The target is the bacterial large ribosomal subunit protein uL24.

Target sequence: MKLHKGDTVKIMIGKDRDKTGKITNVSPAANMIVIDGLNVFKKHQRPKKQGEKGEMINVSRPMNASRVRFLCPNCKKPTRLGYRLEGEKENQKKNRYCKKCQNLV

Starting nanobody, numbered sequentially along the chain: QVQLQESGGGSVQAGGSLTLSCAASGYTDDITPMGWFRQAPGKENEGVAAIYIDDGETTYADSVKGRFTISRDNAKDTVYLRMNSLKPEDTAIYYCASLRFDPTTGPLTLYWGQGTQVTVSS

Computed backbone of the complex, before any changes:
């Protein structure tokens, strides 16, 4: 997965289609992300103290990363990401870049 | 802590069917998905199917669409994978997985079962 926490993405399908938001959590193994304020569902919150009842809270439910596109901060377009090697051979770093504008992100 | 117990694996001939079960015990998160991954010999893990516990929404890998069906029994915290029209390339260890997310305590955590072997002979 090329998406990281803090990336801005656009939802491409489903009830929140065309909305944008910031990624707050990533599970690369499950290919799942959480986007702040999107895909919101009610959840029973466990009681904080013994004897108290839980309550319903609103949370952003994890969603499959395939449902979103990275929103490039440079060209402002939904895009795919690529990897580019930078630096000397012994100290090369793999950096993400926007496939539409070619800028590092 | 979530504990996952798979069952239903075995051997079948190509074209056959199997149904896998995964029983979850301990705390599970009702807004996150449960699902199945598989690992064939010499290949990387791939996601097969997932289902959200709260509303039953499903996703499938392209390689299994139309052949596999994931479902859930809310009363028993059990997830099923019905596998029809099995092919030799479906041969793999199948792992049940449960994703946990609590926005107050930490990151997304993926829990795994022990795996169950599925073998499809030609």
């Amino acid at each position: 997965m090329k998406l990281h926490k803090g990336d801005t993405v656009k939802i491409m399908i489903g009830k929140d289609r065309d909305k944008t938001g910031k990624i707050t959590n990533v599970s690369p193994a499950a290919n799942m992300i959480v986007i702040d304020g999107l895909n919101v569902f009610k959840k029973h919150q466990r009681p904080k103290k013994q004897g108290e009842k839980g309550e319903m809270i609103n949370v952003s439910r994890p969603m499959n990363a395939s449902r979103v596109r990275f929103l490039c901060p440079n060209c402002k377009k939904p895009t795919r990401l690529g990897y580019r090697l930078e630096g000397e051979k012994e100290n090369q770093k793999k950096n993400r870049y926007c496939k539409k504008c070619q800028n590092l992100v | 802590q979530v504990q996952l117990q798979e069952s239903g694996g075995g051997s079948v001939q190509a074209g056959g069917s199997l149904t896998l079960s995964c029983a979850a015990s301990g705390y599970t998160d009702d807004i996150t998905p449960m699902g199945w991954f598989r690992q064939a010999p010499g290949k990387e893990n791939e996601g097969v199917a997932a289902i959200y516990i709260d509303d039953g929404e499903t996703t499938y890998a392209d390689s299994v669409k139309g052949r596999f069906t994931i479902s859930r029994d809310n009363a028993k915290d059990t997830v099923y994978l019905r596998m029809n029209s099995l092919k030799p390339e479906d041969t793999a260890i199948y792992y049940c997985a449960s994703l946990r997310f609590d926005p107050t305590t930490g990151p997304l955590t993926l829990y795994w079962g022990q795996g169950t072997q599925v073998t499809v002979s030609s």

Nothing here rests on a binding measurement; all structures and outcomes are computed predictions.

L99F/L108F vs. the starting sequence: predicted binding is much weaker. In the binder's CDR3, L99 lies against target M32 and P62, while L108 covers the target's N25–S27 stretch, V34 and P62. The variant cannot be placed reliably on the target. Two aromatic rings may be too bulky for this closely fitted patch, although neither change is tested alone. The starting sequence remains the parent sequence, on which the next round builds.

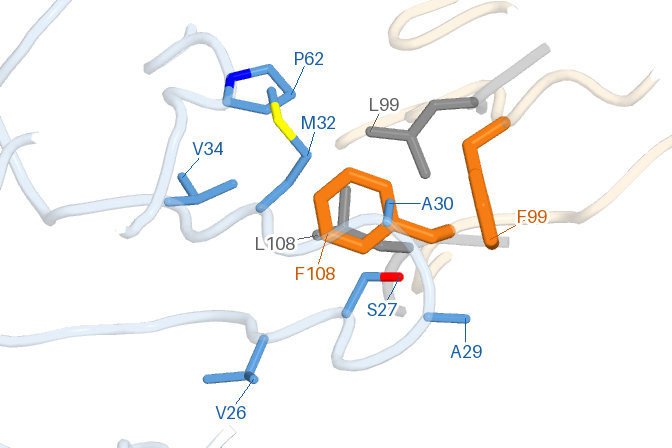
L99F/L108F near target V26, S27, M32, V34 and P62, with old side chains in gray, new ones in orange and target residues in blue. Throughout, dashed lines are the polar contacts of just the one model drawn; the discussion ignores those that don't recur across predictions.

For the P103L/L110Y variant, binding to the target probably deteriorates sharply. In the parent sequence, CDR3 residue P103 rests on target V59, and L110 on the helical target residues A29 and A30. No dependable binding mode emerges for the variant. Both replacements add bulk and one removes a proline's backbone constraint, so either could be responsible. Neither is kept.

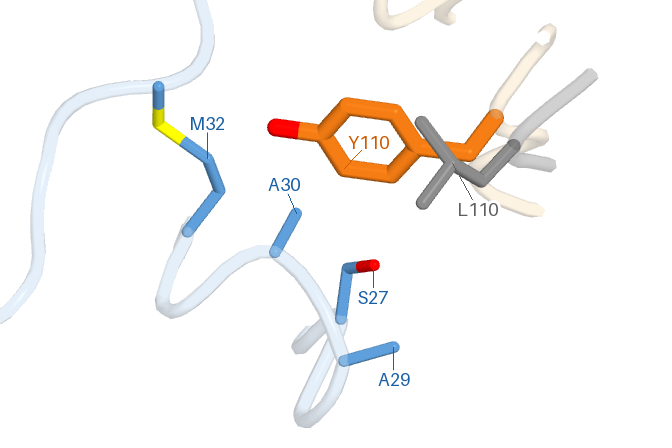
L110Y beside target S27, A29, A30 and M32.

Change: P103S. Predicted effect on the binder's hold on the target: neither tighter nor looser. Serine touches target V59 just as proline does, suggesting that a small side chain suffices here and that the ring is dispensable. The parent sequence retains P103.

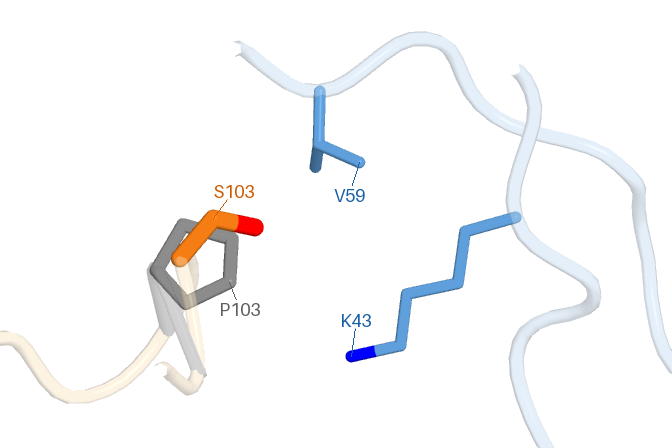
P103S with target K43 and V59.

The predicted outcome of T32L is a loss of binding to the target. This CDR1 position sits against target P62 with either side chain, so the contacts do not explain the decline. The compact threonine may simply fit the loop better, and it stays.

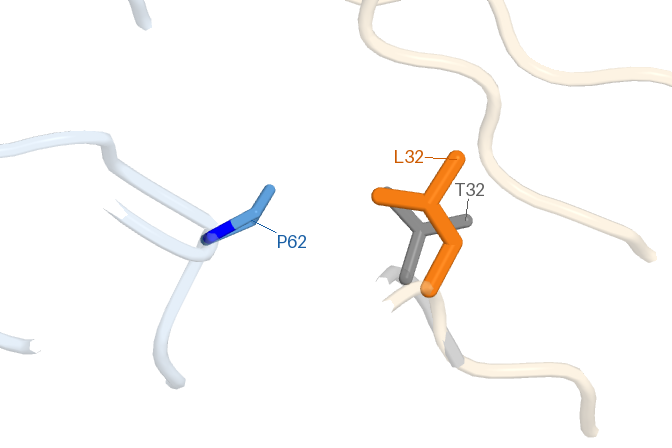
T32L next to target P62.

Y27L vs. the parent sequence: weaker in the prediction. Neither tyrosine nor leucine at this CDR1 position makes lasting contact with the target, yet the interface shifts. Binder I31 trades target K43 for F41, and binder T32 and L108 both leave target P62. The tyrosine plausibly supports the shape of CDR1 and thereby positions the residues that do touch. The change is discarded.

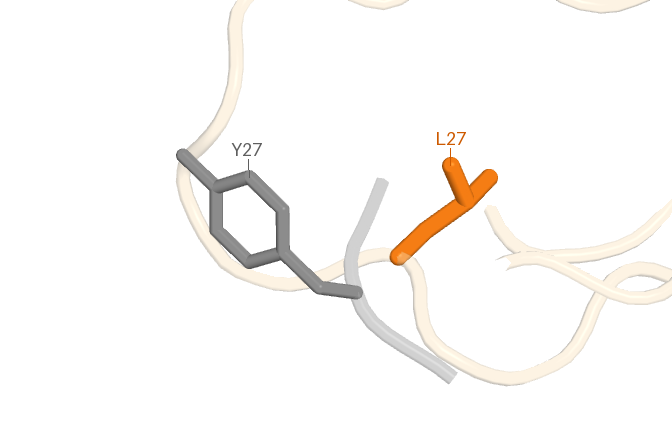
Y27L, with the old binder superposed on the new pose and no target residue near enough to draw.

For the D30E variant, binding to the target probably deteriorates. D30, in CDR1, only grazes target K43, whereas the longer glutamate forms a salt bridge with it. However, binder D29 loses its own bridge to that lysine, binder I31 loses contact with it too, and binder T32 comes off target P62. The new ion pair appears to replace an existing one at the expense of packing. D30 is retained.

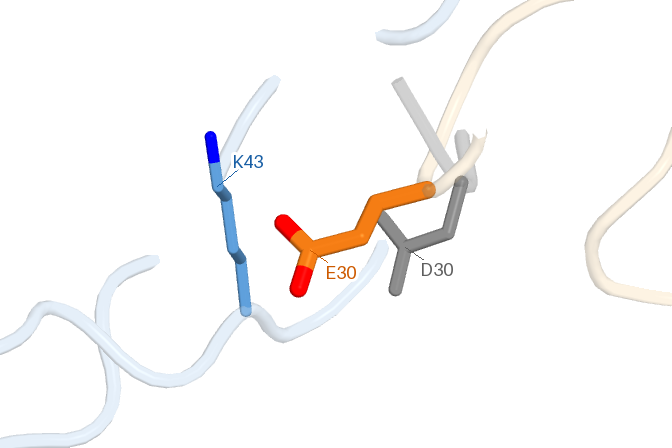
D30E with target K43.

Change: Y52R. Predicted effect on the binder's hold on the target: much looser. Y52, in CDR2, lies along target R61 and hydrogen-bonds to the backbone of target P62. With arginine, no credible complex is obtained. The likely reason is that the change removes the aromatic ring and brings a positive charge up to R61, which otherwise pairs with binder D54, D55 and E57. The tyrosine stays.

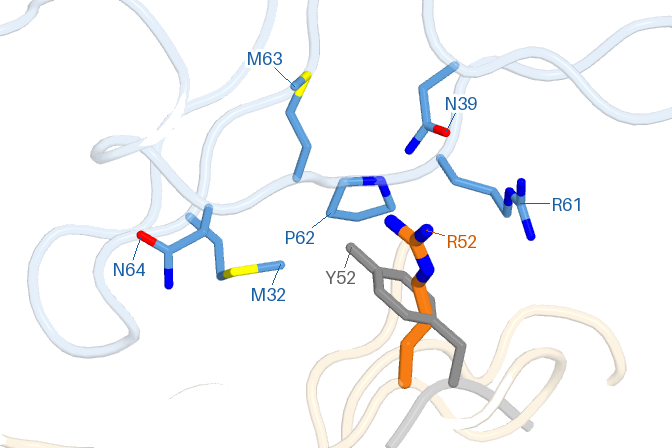
Y52R among target N39, R61, P62 and M63.

The predicted outcome of I31L is no real change in binding to the target. Both isomers contact target K43, V59 and R61 from CDR1. Long basic side chains offer nonpolar stems, and either branching pattern seems able to rest on them. The parent sequence keeps I31.

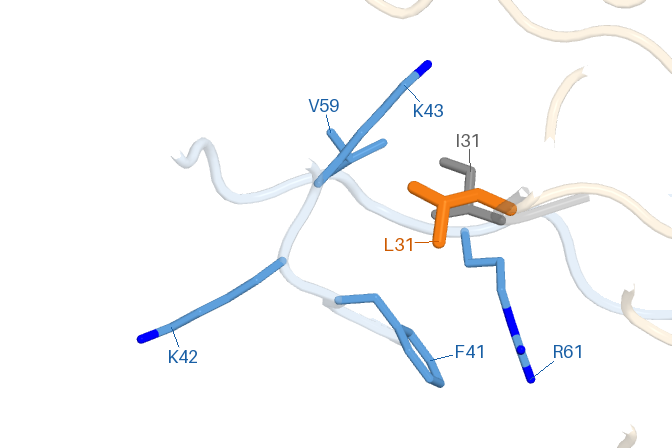
I31L with target F41, K43, V59 and R61.

T32K vs. the parent sequence: predicted to be weaker. Lysine gives up threonine's contact with target P62 and finds no stable partner. Binder L108 also leaves P62, while binder P33 moves onto it and binder D54 reaches target F41. Together with T32L, this suggests that position 32 disfavors longer side chains, whether charged or nonpolar. The change is dropped.

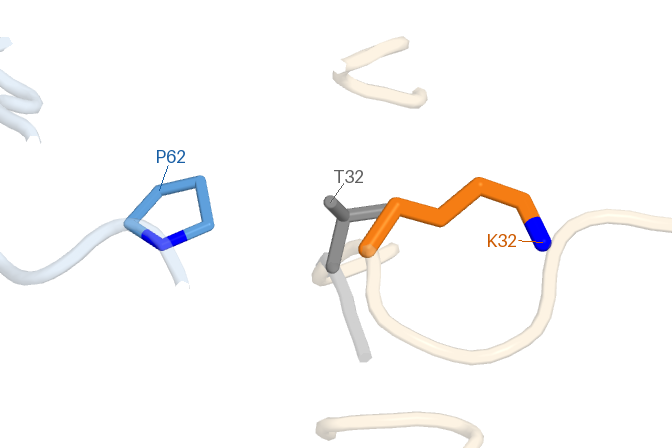
T32K near target P62.

For the P33I/T104R variant, binding to the target probably improves. In CDR1, P33 rests on target M32, whereas isoleucine only brushes M32 and P62. In CDR3, T104 has no regular partner, but arginine reaches target Q45. The polar contacts also rearrange: binder D29 switches its salt bridge from target K43 to R46, binder D30 takes over K43, and binder Y52 adds a hydrogen bond to target N39. Binder I31 leaves target K43 and V59. The richer polar network may account for the gain, which cannot be assigned to either change alone. This variant becomes the parent sequence.

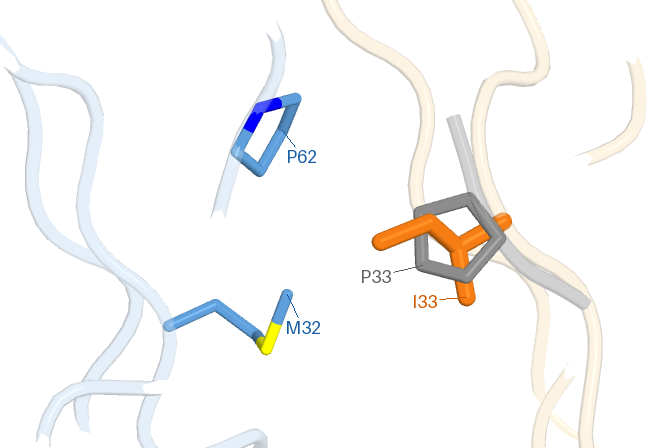
P33I beside target M32 and P62.

Change: G106K. Predicted effect on the binder's hold on the target: essentially none. The backbone of G106, in CDR3, hydrogen-bonds to target N25, and lysine loses this bond without making another. The bond therefore seems to contribute little. The change is not carried forward.

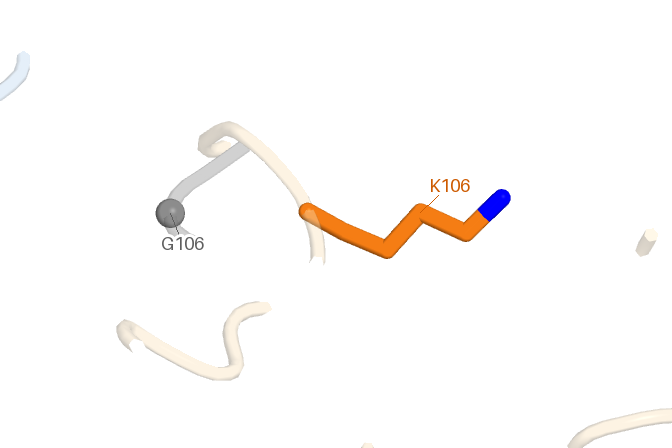
G106K, with the old binder superposed on the new pose and no target residue within drawing range.

The predicted outcome of D29N/L110P is no appreciable change in binding to the target. Neutral asparagine loses the salt bridge to target R46, and proline only skims target S27, A29 and A30, where leucine sits firmly on the alanines. Binder F101 also leaves target V59. Meanwhile, the binder's framework residue F37 reaches target A30, its W112 reaches A29, and its L108 reaches M32. These new nonpolar contacts may offset the losses. The parent sequence stands.

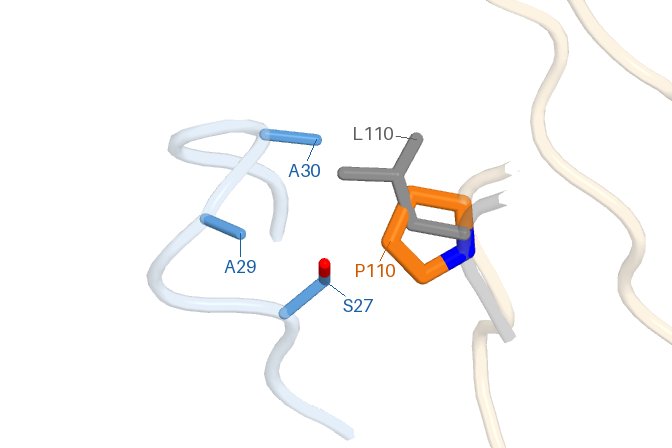
L110P with target S27, A29 and A30.

R100G/T109N vs. the parent sequence: predicted to be equivalent. Neither CDR3 position engages the target consistently before or after, and the only addition is binder F37 against target A30. Both side chains appear peripheral to the interface, and the changes are not adopted.

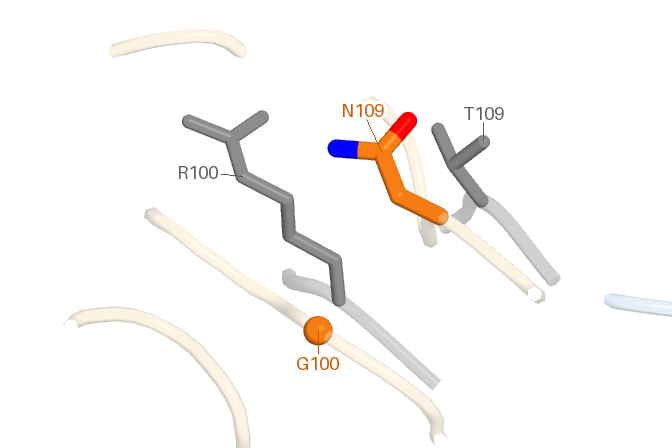
R100G/T109N, with no target residue close enough to be shown.

For the P107R variant, binding to the target probably persists unchanged. P107, in CDR3, is only marginally in touch with target N25, and arginine finds no regular partner. Binder F101 loses N25, while binder I33 settles on target M32, F37 meets target A30, and E57 bridges to target R67. These adjustments bring no evident net benefit, so P107 stays.

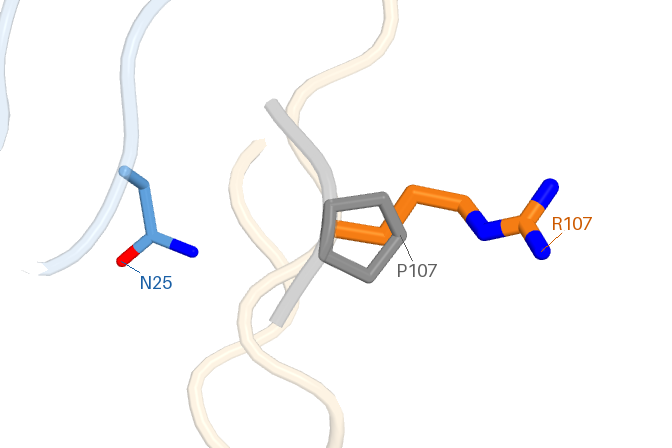
P107R near target N25.

Change: D29S/L99Y. Predicted effect on the binder's hold on the target: much looser. Serine forfeits the salt bridge to target R46. Tyrosine keeps leucine's contacts with target M32 and P62, extends to A30 and S27, and hydrogen-bonds to S27. Binder F37 gains target A30, and R104 pairs with target E55. However, binder L108 loses target V26 and S27, and G106 loses its bond to target N25. Since the R46 bridge is also absent in the tolerated D29N/L110P variant, crowding of L108 by the tyrosine is the more plausible cause, though it is not isolated. Both changes are rejected.

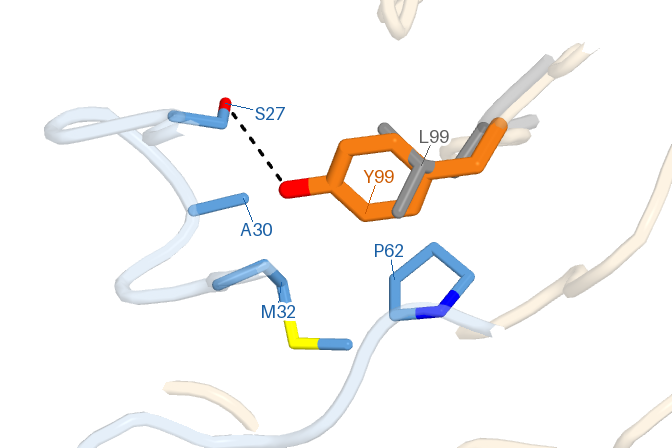
L99Y among target S27, A30, M32 and P62.

The predicted outcome of P107V is no real change in binding to the target. Valine lacks proline's faint contact with target N25, and binder F101 again loses that residue. As with arginine, the result suggests that side-chain identity matters little here. The parent sequence is unaltered.

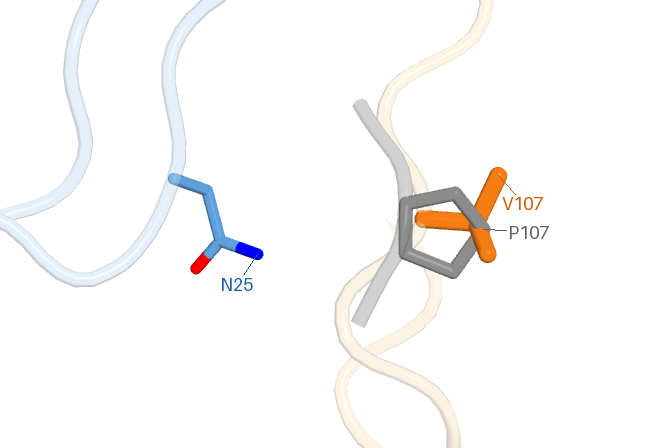
P107V near target N25.

L108Q/L110K vs. the parent sequence: far weaker by prediction. The two leucines cover target N25–S27, V34 and P62, and the helical A29 and A30. With polar replacements, the binder has no well-defined position on the target. An amide and a charged amine are probably poor partners for this largely nonpolar surface, although their separate effects are unknown. Both leucines stay.

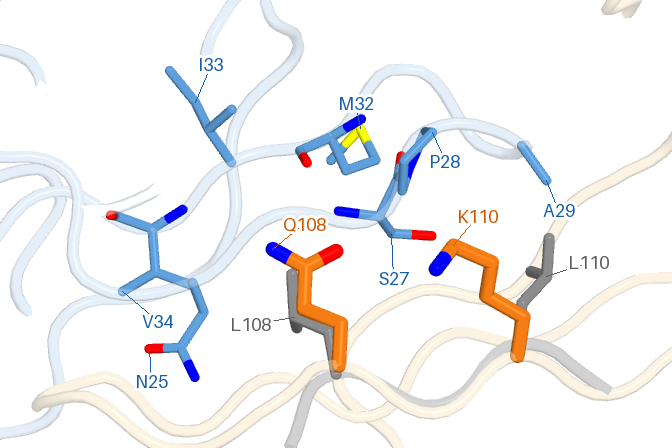
L108Q/L110K superposed on the earlier design's pose, near target N25, S27, A29, M32 and V34.

For the D102N variant, binding to the target probably improves. D102, in CDR3, has no persistent partner, whereas asparagine hydrogen-bonds to target Q45. Binder R104 leaves Q45 for a salt bridge with target E55, binder D29 adds a backbone hydrogen bond to target K43, and F37 meets target A30. Binder L99 loses target P62, and G106 its bond to target N25. The amide can donate as well as accept hydrogen bonds, which may suit Q45 and free the arginine for an acidic partner. This variant becomes the parent sequence.

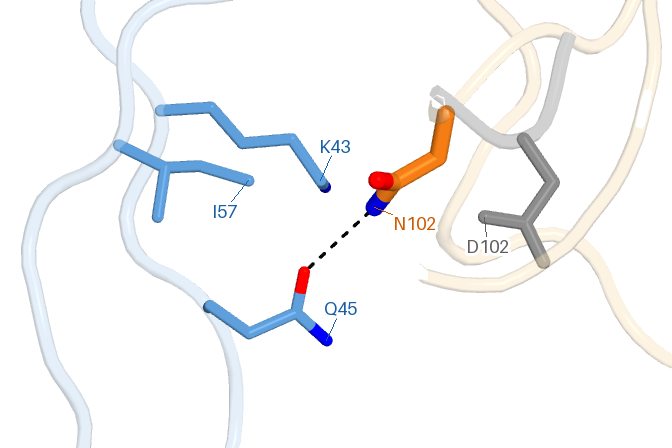
D102N with target K43, Q45 and I57.

Change: P103L/G106K. Predicted effect on the binder's hold on the target: looser. Leucine keeps proline's contact with target V59, and lysine just reaches target N25, which glycine no longer engages. However, binder N102 loses its bond to target Q45, D29 its backbone bond to target K43, and F101 its contact with V59. Binder R104 comes close to the like-charged target K48, and a salt bridge from binder E57 to target R61 evidently does not compensate. G106K alone is neutral in an earlier parent sequence, so distortion of CDR3 by the larger residue at 103 is the likelier, though unproven, explanation. Neither change is kept.

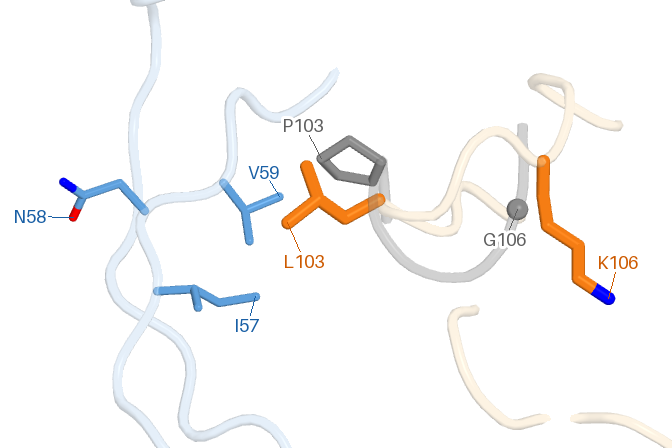
P103L/G106K with target I57, N58 and V59.

The best design overall carries P33I/D102N/T104R. It is predicted to bind far better than the starting nanobody, with moderate confidence in the modelled interface.

Final sequence: QVQLQESGGGSVQAGGSLTLSCAASGYTDDITIMGWFRQAPGKENEGVAAIYIDDGETTYADSVKGRFTISRDNAKDTVYLRMNSLKPEDTAIYYCASLRFNPRTGPLTLYWGQGTQVTVSS

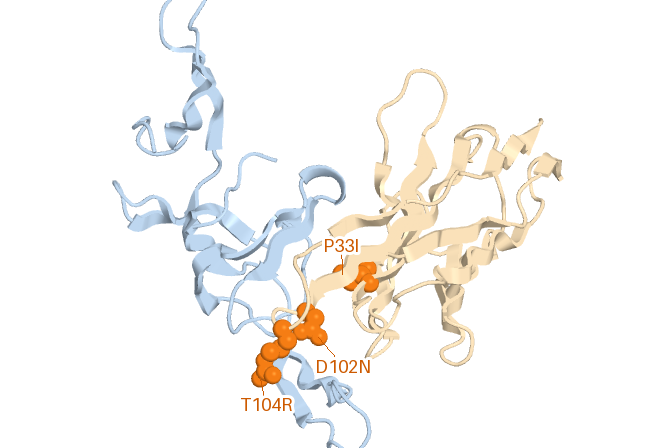
The final complex, with the target in pale blue, the binder in pale orange and side chains that differ from the start as orange spheres.

The predictions favor a binder that covers the nonpolar patch around target A29, A30, M32, V34 and P62 with closely fitting hydrophobic side chains: L99, F101, L108 and L110, supported by I33 and F37. On the basic side of the site, they favor Y52 against target R61, with hydrogen bonds to N39 and the P62 backbone, and the acidic D54 and D55 paired with R61. Binder D29 and D30 meet target R46 and K43, although the D29 bridge appears expendable. In CDR3, the preferred combination is an amide at 102 for target Q45, a small residue at 103 against target V59, and arginine at 104 for target E55 and I57. Binder positions 31, 100, 106, 107 and 109 tolerate the replacements tried.

The predictions disfavor arginine at binder position 52, longer side chains at 30 or 32, and leucine in place of Y27. With less certainty, because the changes come in pairs, they also disfavor aromatic residues at 99, 108 or 110, polar residues at 108 and 110, and leucine at 103. A new contact appears to offer little when it displaces well-placed neighbors.